Interviewer: The target is a lipoyl-binding domain-containing protein from Propionibacteriaceae: MAITAITMPKWGMTMQEGEFTEWNVAEGDTVAVEDNLGGISSDKIEGELPSPAAGVIRRLIAEPGQSYEVGALLGVIADADTPDAEIEAFIAQHG

The starting design is a 93-residue minibinder: SLKIFLYFMLGPAGRRALVNPDPDFGVEVSIEKIIENGKIRVHFSRVLRLSKNDVKTRNAYARFDTEKEADEFKKDLEEALEEIIAEELAANQ

In silico complex, binder last:
């Protein structure tokens, strides 16, 4: 079963971090690749955060209004039946 | 560079779609200056058709203090897009 990290993207050469502005999905939602998950802002650019994978939103970690480094874990996508223990282990290992 | 931004906004499928003539797999890009409520922005929009019934959009907005800055950004973004198209065409040969 595949577990996929939703991470803060890099869209500028000097971008080190971005502000997470909102989620457009809730835990338990089914998403497809490219679905709009929420909003991010860095420097003068505000853009949409696309889903990297199809699956179920198992965890929403990022909080609106907070800044996260590029690559930071914002949330977790996995199959609906992936055991919670595996999700928690993934989060602990990913950081 | 604006190419990093465009690579993110287009994605691998979007980049392939820029040069692929398949009627069921395509991409449309729009770059527009918008002035609303005293705010000057450039809106990047990408519409990616993965199949007849599977269409995905992606939007971003960049803010500017002056129209000159917005016009320059829009021009630079269009030039970077042309570079990406040329690279994708070359890779297909």
């Amino acid at each position: 079963m595949a577990i996929t990290a939703i991470t803060m993207p890099k869209w500028g050469m000097t971008m080190q971090e971005g502000e997470f502005t909102e989620w457009n999905v809730a835990e338990g939602d089914t998403v497809a690749v490219e679905d709009n998950l929420g909003g991010i802002s860095s420097d003068k650019i505000e853009g949409e955060l696309p889903s990297p994978a199809a699956g179920v939103i198992r965890r929403l970690i990022a909080e609106p209004g907070q800044s996260y480094e590029v690559g930071a874990l914002l949330g977790v996508i996995a199959d609906a039946d992936t055991p919670d223990a595996e999700i928690e282990a993934f989060i602990a290992q990913h950081g | 560079s604006l190419k990093i931004f465009l690579y993110f906004m287009l994605g691998p499928a979007g980049r392939r779609a820029l040069v692929n003539p398949d009627p069921d797999f395509g991409v449309e890009v729009s770059i527009e200056k918008i002035i609303e409520n005293g705010k000057i922005r450039v809106h990047f929009s990408r519409v990616l058709r993965l199949s007849k019934n599977d269409v995905k959009t992606r939007n971003a907005y960049a803010r500017f203090d002056t129209e000159k800055e917005a016009d320059e950004f829009k021009k630079d973004l269009e030039e970077a897009l042309e570079e990406i198209i040329a690279e994708e065409l070359a890779a297909n040969q």

Where do they meet?

Designer: The binder's third strand runs alongside a target strand, with binder N59, Y61 and R63 forming backbone hydrogen bonds to target E48, E46 and K44. From the binder's first helix, I4, F5 and F8 gather around target W11, in a loop. Binder R46, K56 and R58 form salt bridges with the target's acidic E34 and D35. All structures and binding effects here are computed, not measured, and may be mistaken.

Interviewer: What does I4V/F5S/R58K/Y61F do to binding?

Designer: Predicted binding is greatly reduced, so the starting design stays. Binder I4 and F5 lay against target W11, and R58 paired with target E34; the variant has no reliable placement. Shrinking two hydrophobic side chains may uncover the tryptophan, though the four mutations cannot be separated.

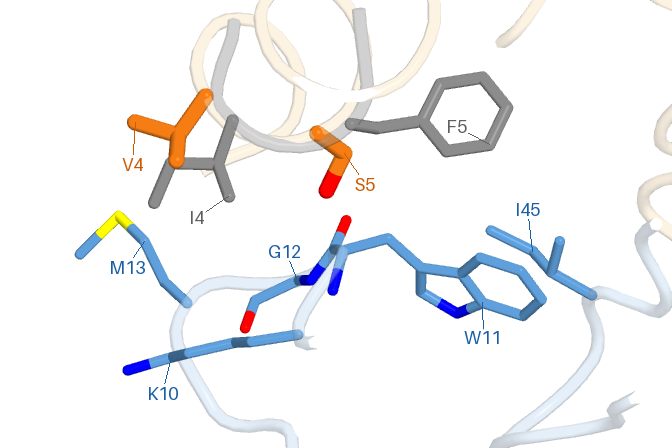
F5S and I4V overlaid on the earlier pose near target W11, M13 and I45, with old side chains gray, new ones orange and target residues blue. Each close-up shows one of several predicted models, with close polar atoms joined by dashes; the text follows the consensus of the predictions, so the two can differ.

Interviewer: Which way does binding move with E32R/A60S?

Designer: Upward, by prediction, making this the running best. On the binder's third strand, A60 only grazed the target, whereas serine brings a hydroxyl and hydrogen-bonds to the target's E46 backbone. Binder I4 gains contact with target G12, while N59 loses a backbone bond. Binder position 32 makes no steady contact either way, but could contribute indirectly.

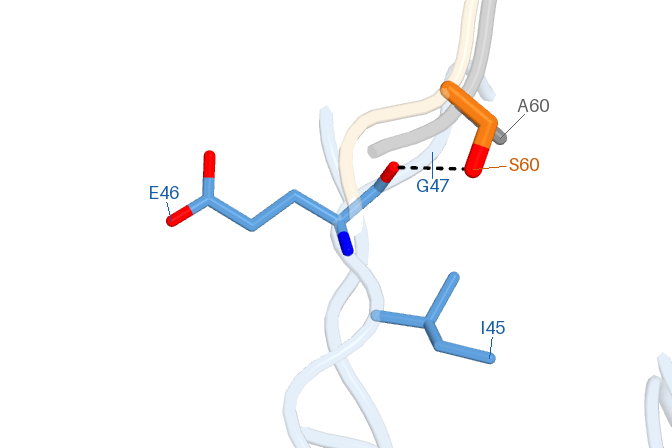
A60S beside target I45, E46 and G47.

Interviewer: Does F8Y/D22T/R58N/F73W help or hurt?

Designer: It is predicted to help, and all four mutations carry forward. Binder Y8 keeps the aromatic packing on target P9, W11 and P50, while N58 gives up the salt bridge to target E34. Binder T22 stays off the interface, and W73 only brushes target I45. Elsewhere, binder M9 meets target W11, F64 meets target K44, and N59 regains its backbone bond as S60 loses its hydrogen bond. No single mutation can take the credit.

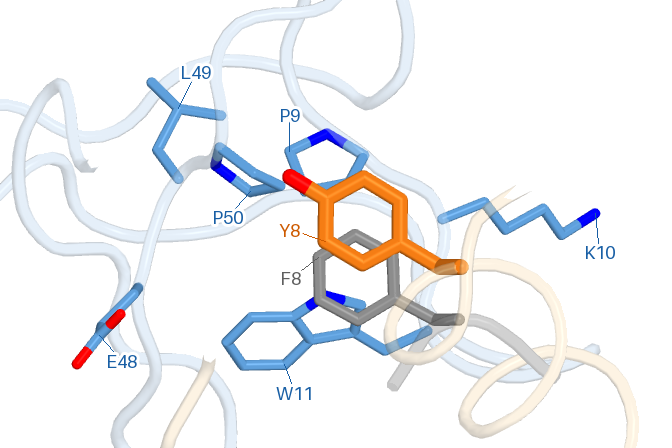
F8Y among target P9, W11, E48 and P50.

Interviewer: Summarise the effect of Y61F/F64L.

Designer: Reduced binding is expected, so neither is kept. On the binder's third strand, F61 retains the backbone bond to target E46, but L64 largely lets go of target K44, and N59 loses a backbone bond. Those losses may outweigh the gains, which include a salt bridge from binder E69 to target K44.

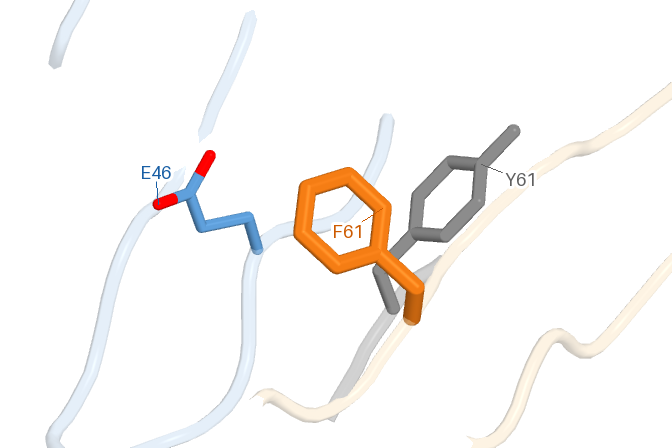
Y61F next to target E46.

Interviewer: In which direction does T57A/N58H take binding?

Designer: Downward in the prediction, and the running best stands. Binder A57 loses a faint contact with target E34, while H58 gains packing on target E48 and P50 and a hydrogen bond to the E48 backbone. Binder M9 leaves target W11, but with so much gained, the contacts do not readily explain the decline.

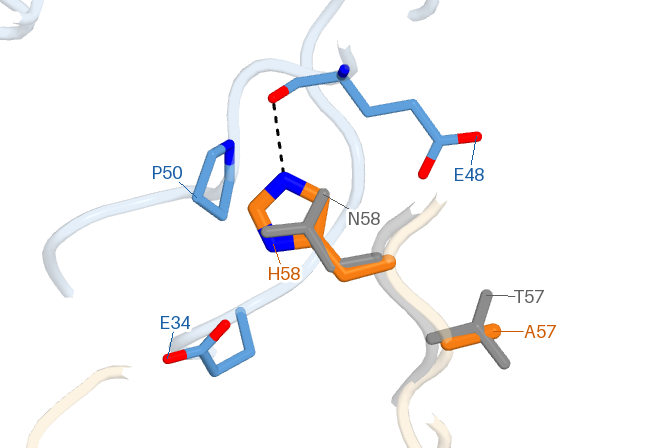
N58H and T57A near target E34, E48 and P50.

Interviewer: Is F5I/L50Y a help or a hindrance?

Designer: A severe hindrance, as modelled. Binder F5 packed on target W11 and I45 and shared a backbone bond with W11, whereas L50, on the second strand, hardly reached target V33. The variant finds no dependable pose, perhaps because branched isoleucine cannot replace a flat ring.

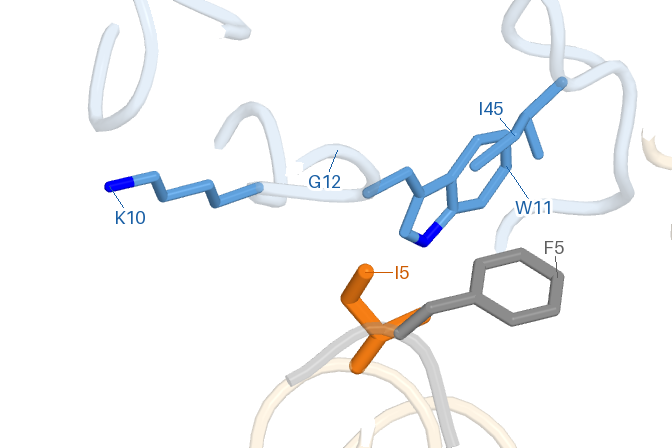
F5I near target W11, G12 and I45.

Interviewer: What is the consequence of R46F/N58Y?

Designer: Much weaker predicted binding, with no convincing arrangement on the target. Phenylalanine cannot supply the salt bridge that binder R46 made from the second strand to target E34. Tyrosine may also crowd binder position 58, where asparagine only skimmed target E48 and P50.

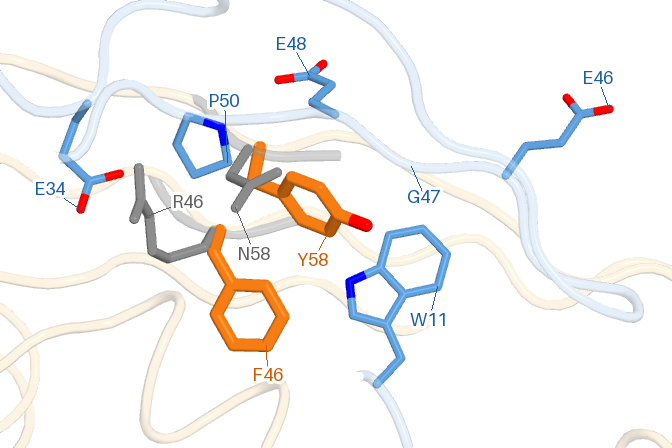
N58Y and R46F overlaid on the earlier pose near target E34, E48 and P50.

Interviewer: Where does binding go with Y8H/L48F/N59Q/R63T?

Designer: Steeply downward, by prediction. Binder H8 loses the packing on target P9, W11 and P50, and T63 loses the backbone bond to target K44. Binder Q59 still pairs with target E48, and F48 rests on target E34, but the R46 salt bridge disappears. Keeping the strand's middle paired seems insufficient when its surroundings loosen.

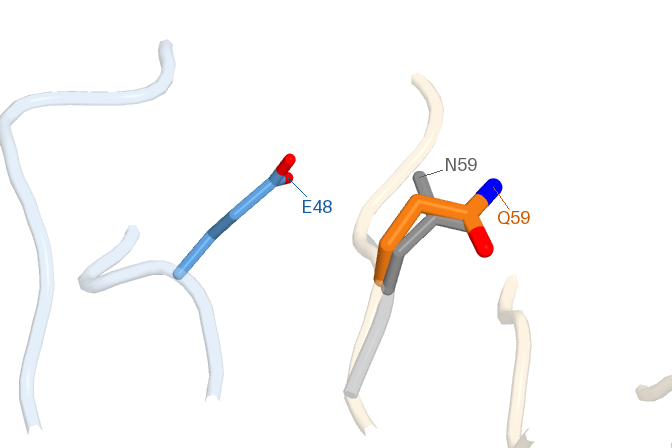
N59Q beside target E48.

Interviewer: Does F5Y/K56E/N58S/R63H hurt or help?

Designer: It is expected to hurt badly, and the variant cannot be placed with confidence. Binder K56 lay against target E34 and paired with D35, so glutamate there probably meets repulsion. The other mutations alter binder residues facing target W11, P50 and K44, and may share the blame.

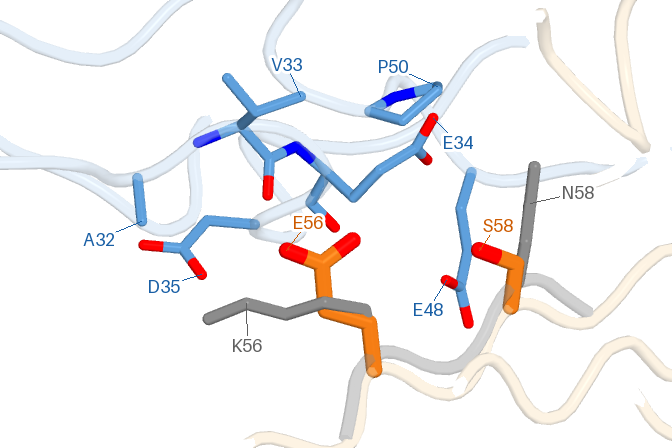
K56E and N58S overlaid on the earlier pose near target E34, D35, E48 and P50.

Interviewer: Sum up R46Y/F64G for binding.

Designer: Sharply reduced in the prediction, without a trustworthy pose. Tyrosine removes the binder's charge opposite target E34, and glycine removes the ring that leaned on target K44. Glycine also tends to destabilise strands, so either mutation could be responsible.

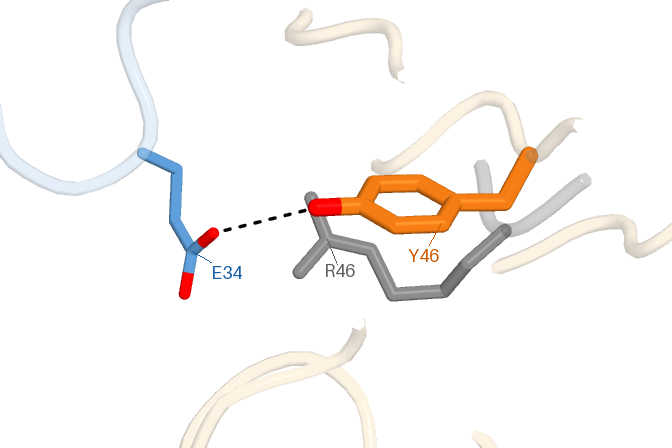
R46Y next to target E34.

Interviewer: What direction does N59H/S60H give?

Designer: Computed binding falls a long way, and no clear pose emerges. Binder N59 held target E48 through backbone and side-chain hydrogen bonds, while S60 sat lightly against target I45, E46 and G47. Two rings may be too bulky where the strands come together.

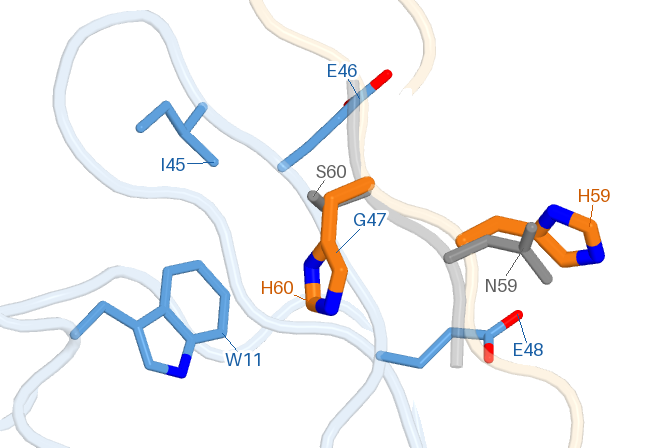
N59H and S60H along target I45, E46, G47 and E48.

Interviewer: Say whether S60T/Y61R helps or hurts.

Designer: It hurts predicted binding greatly. The local changes look attractive: binder T60 settles on target G47, and R61 adds a salt bridge to its backbone bond with target E46. However, binder I4 loses target W11 and G12, and F5 loses its backbone bond to W11. The strand's gains may come at the helix's expense.

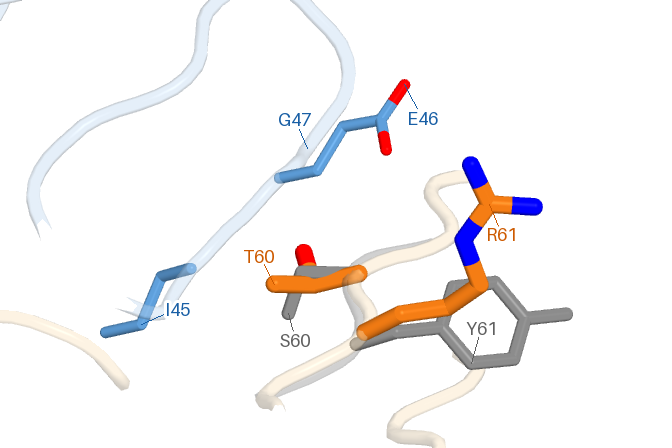
Y61R and S60T beside target I45, E46 and G47.

Interviewer: How does Y8I/N58G affect binding?

Designer: It is greatly reduced, as modelled, and the binder's placement becomes uncertain. Binder Y8 spanned target P9, W11 and P50, and isoleucine probably cannot cover those rings as an aromatic side chain does. Binder N58 made little contact, but glycine could loosen its strand.

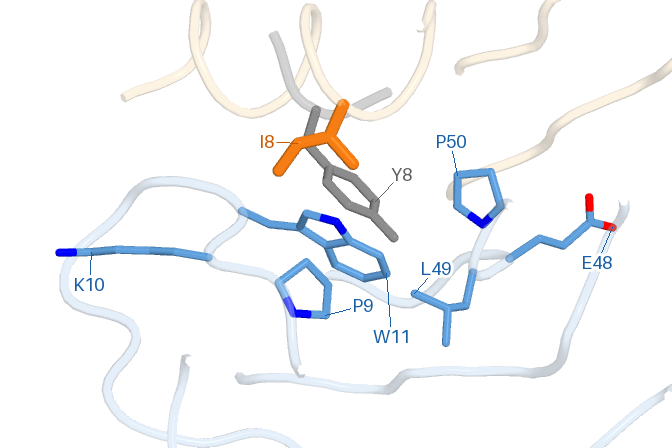
Y8I among target P9, W11 and P50.

Interviewer: Does binding shift with K56R/F64Y, and which way?

Designer: Far downward, by prediction, with no settled pose. Binder K56 engaged target E34 and D35, and F64 rested on target K44. The mutations preserve charge and aromatic character respectively, so the earlier contacts offer no clear explanation.

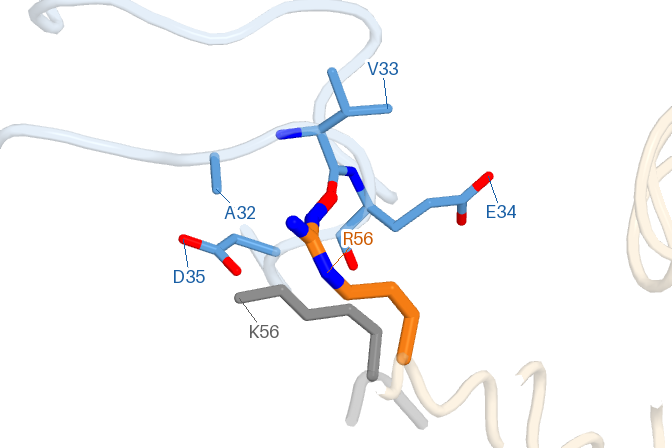
K56R near target V33, E34 and D35.

Interviewer: Is binding helped or hurt by R46N/T57I/S60A/R63E?

Designer: Hurt severely, the prediction says, and no reliable complex forms. Binder T57 and S60 touched the target only lightly, but R46 paired with target E34, and R63 bonded to the backbone of target K44. Removing two positive charges and adding a negative one plausibly suits this largely acidic site poorly.

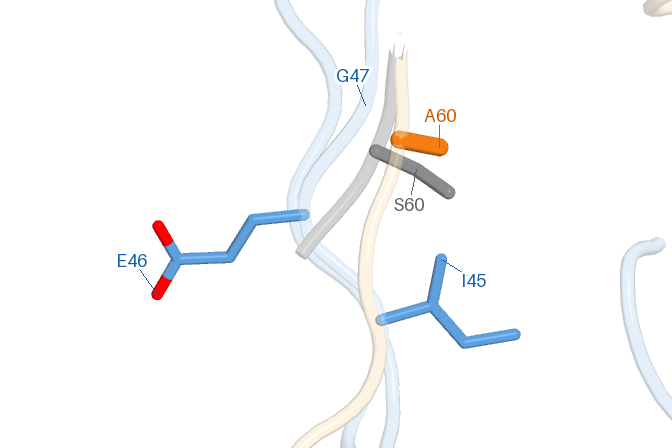
S60A beside target I45, E46 and G47.

Interviewer: What follows from G26S/N53D?

Designer: Essentially unaltered predicted binding, so the running best stays. Binder position 26, on the first strand, and position 53, in a loop, have no lasting target contact before or after.

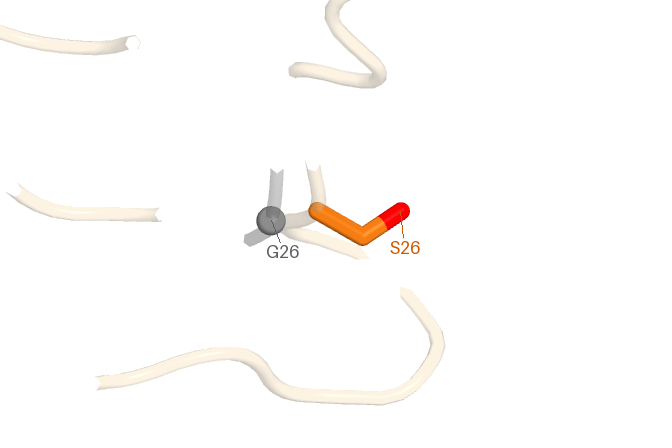
G26S, with no target residue close enough to be drawn.

Interviewer: Give the direction of any change for A13L/I84V.

Designer: Upward: modelled binding improves, and this becomes the running best. These positions, on the binder's second and third helices, make no steady target contact. Yet binder Y8 gains a hydrogen bond to the target's E48 backbone and N59 packs against E48, while M9 leaves target W11. An adjustment within the binder's fold is a possible cause.

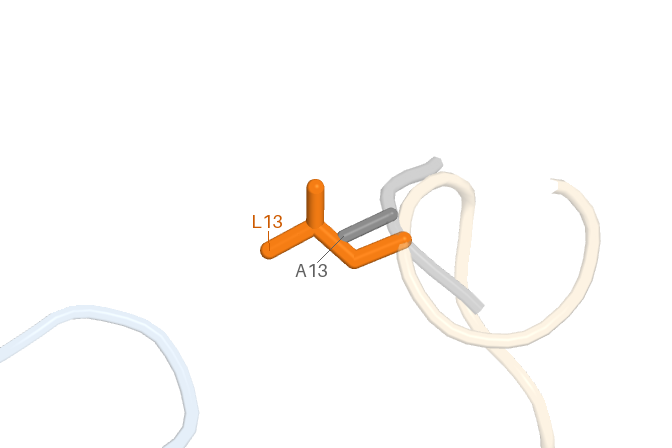
A13L, with no target residue near enough to show.

Interviewer: Does I4D/R46A work for or against binding?

Designer: Strongly against, by prediction, leaving no credible pose, so neither is kept. Binder I4 covered target W11, G12 and M13, a mostly nonpolar patch where aspartate would be costly to bury. Alanine also cannot make binder R46's salt bridge to target E34.

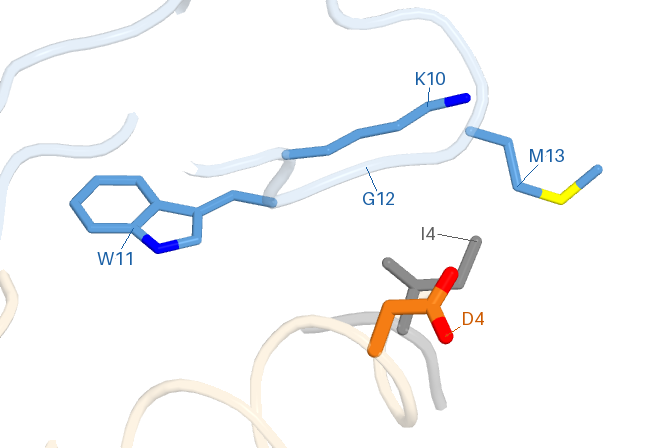
I4D near target W11, G12 and M13.

Interviewer: Summarise what K3L/L89K does.

Designer: Predicted binding is enhanced, and both mutations are kept. Neither position, on the binder's first and third helices, contacts the target steadily before or after. Binder I4 loses its contact with target G12, which does not explain the improvement.

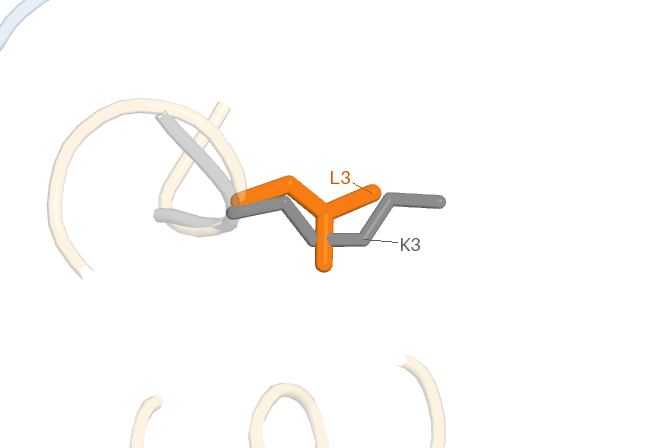
K3L, with no target residue within drawing range.

Interviewer: Which design is best overall?

Designer: That one, carrying K3L/F8Y/A13L/D22T/E32R/R58N/A60S/F73W/I84V/L89K. It is predicted to bind far better than the start, and its sequence is: SLLIFLYYMLGPLGRRALVNPTPDFGVEVSIRKIIENGKIRVHFSRVLRLSKNDVKTNNSYARFDTEKEADEWKKDLEEALEEVIAEEKAANQ

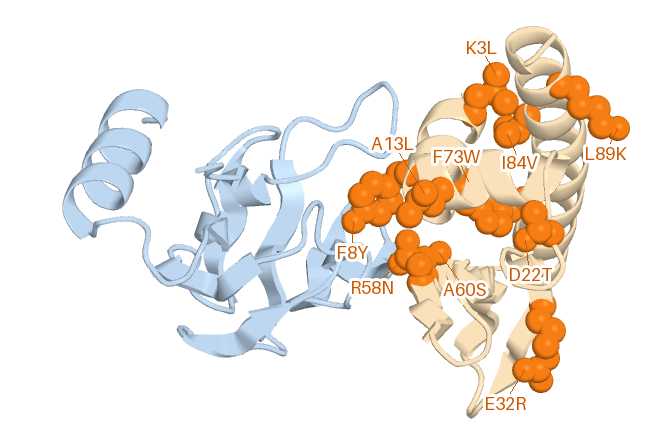
The whole final complex, with the target pale blue, the binder pale orange and side chains that differ from the start as orange spheres.

Interviewer: What does this target want from a binder?

Designer: The predictions favor a hydrophobic cover for target W11: isoleucine at binder position 4, phenylalanine at 5 and an aromatic ring at 8, where tyrosine can also bond to the target's E48 backbone. Binder W73 adds packing on target I45.

They also favor strand pairing, from binder N59, Y61 and R63 to target E48, E46 and K44, with a small residue such as serine at binder position 60. Complementary charges surround it. Binder R46 pairs with target E34, which binder L48 also rests against, and binder K56, R63 and D65 pair with target D35, E46 and K44 respectively.

Because the mutations come in groups, individual preferences are inferences. Still, the predictions argue against replacing binder R46 or K56, putting small or charged residues against target W11, enlarging binder position 60, or adding strand contacts while the first helix loses its hold on the tryptophan.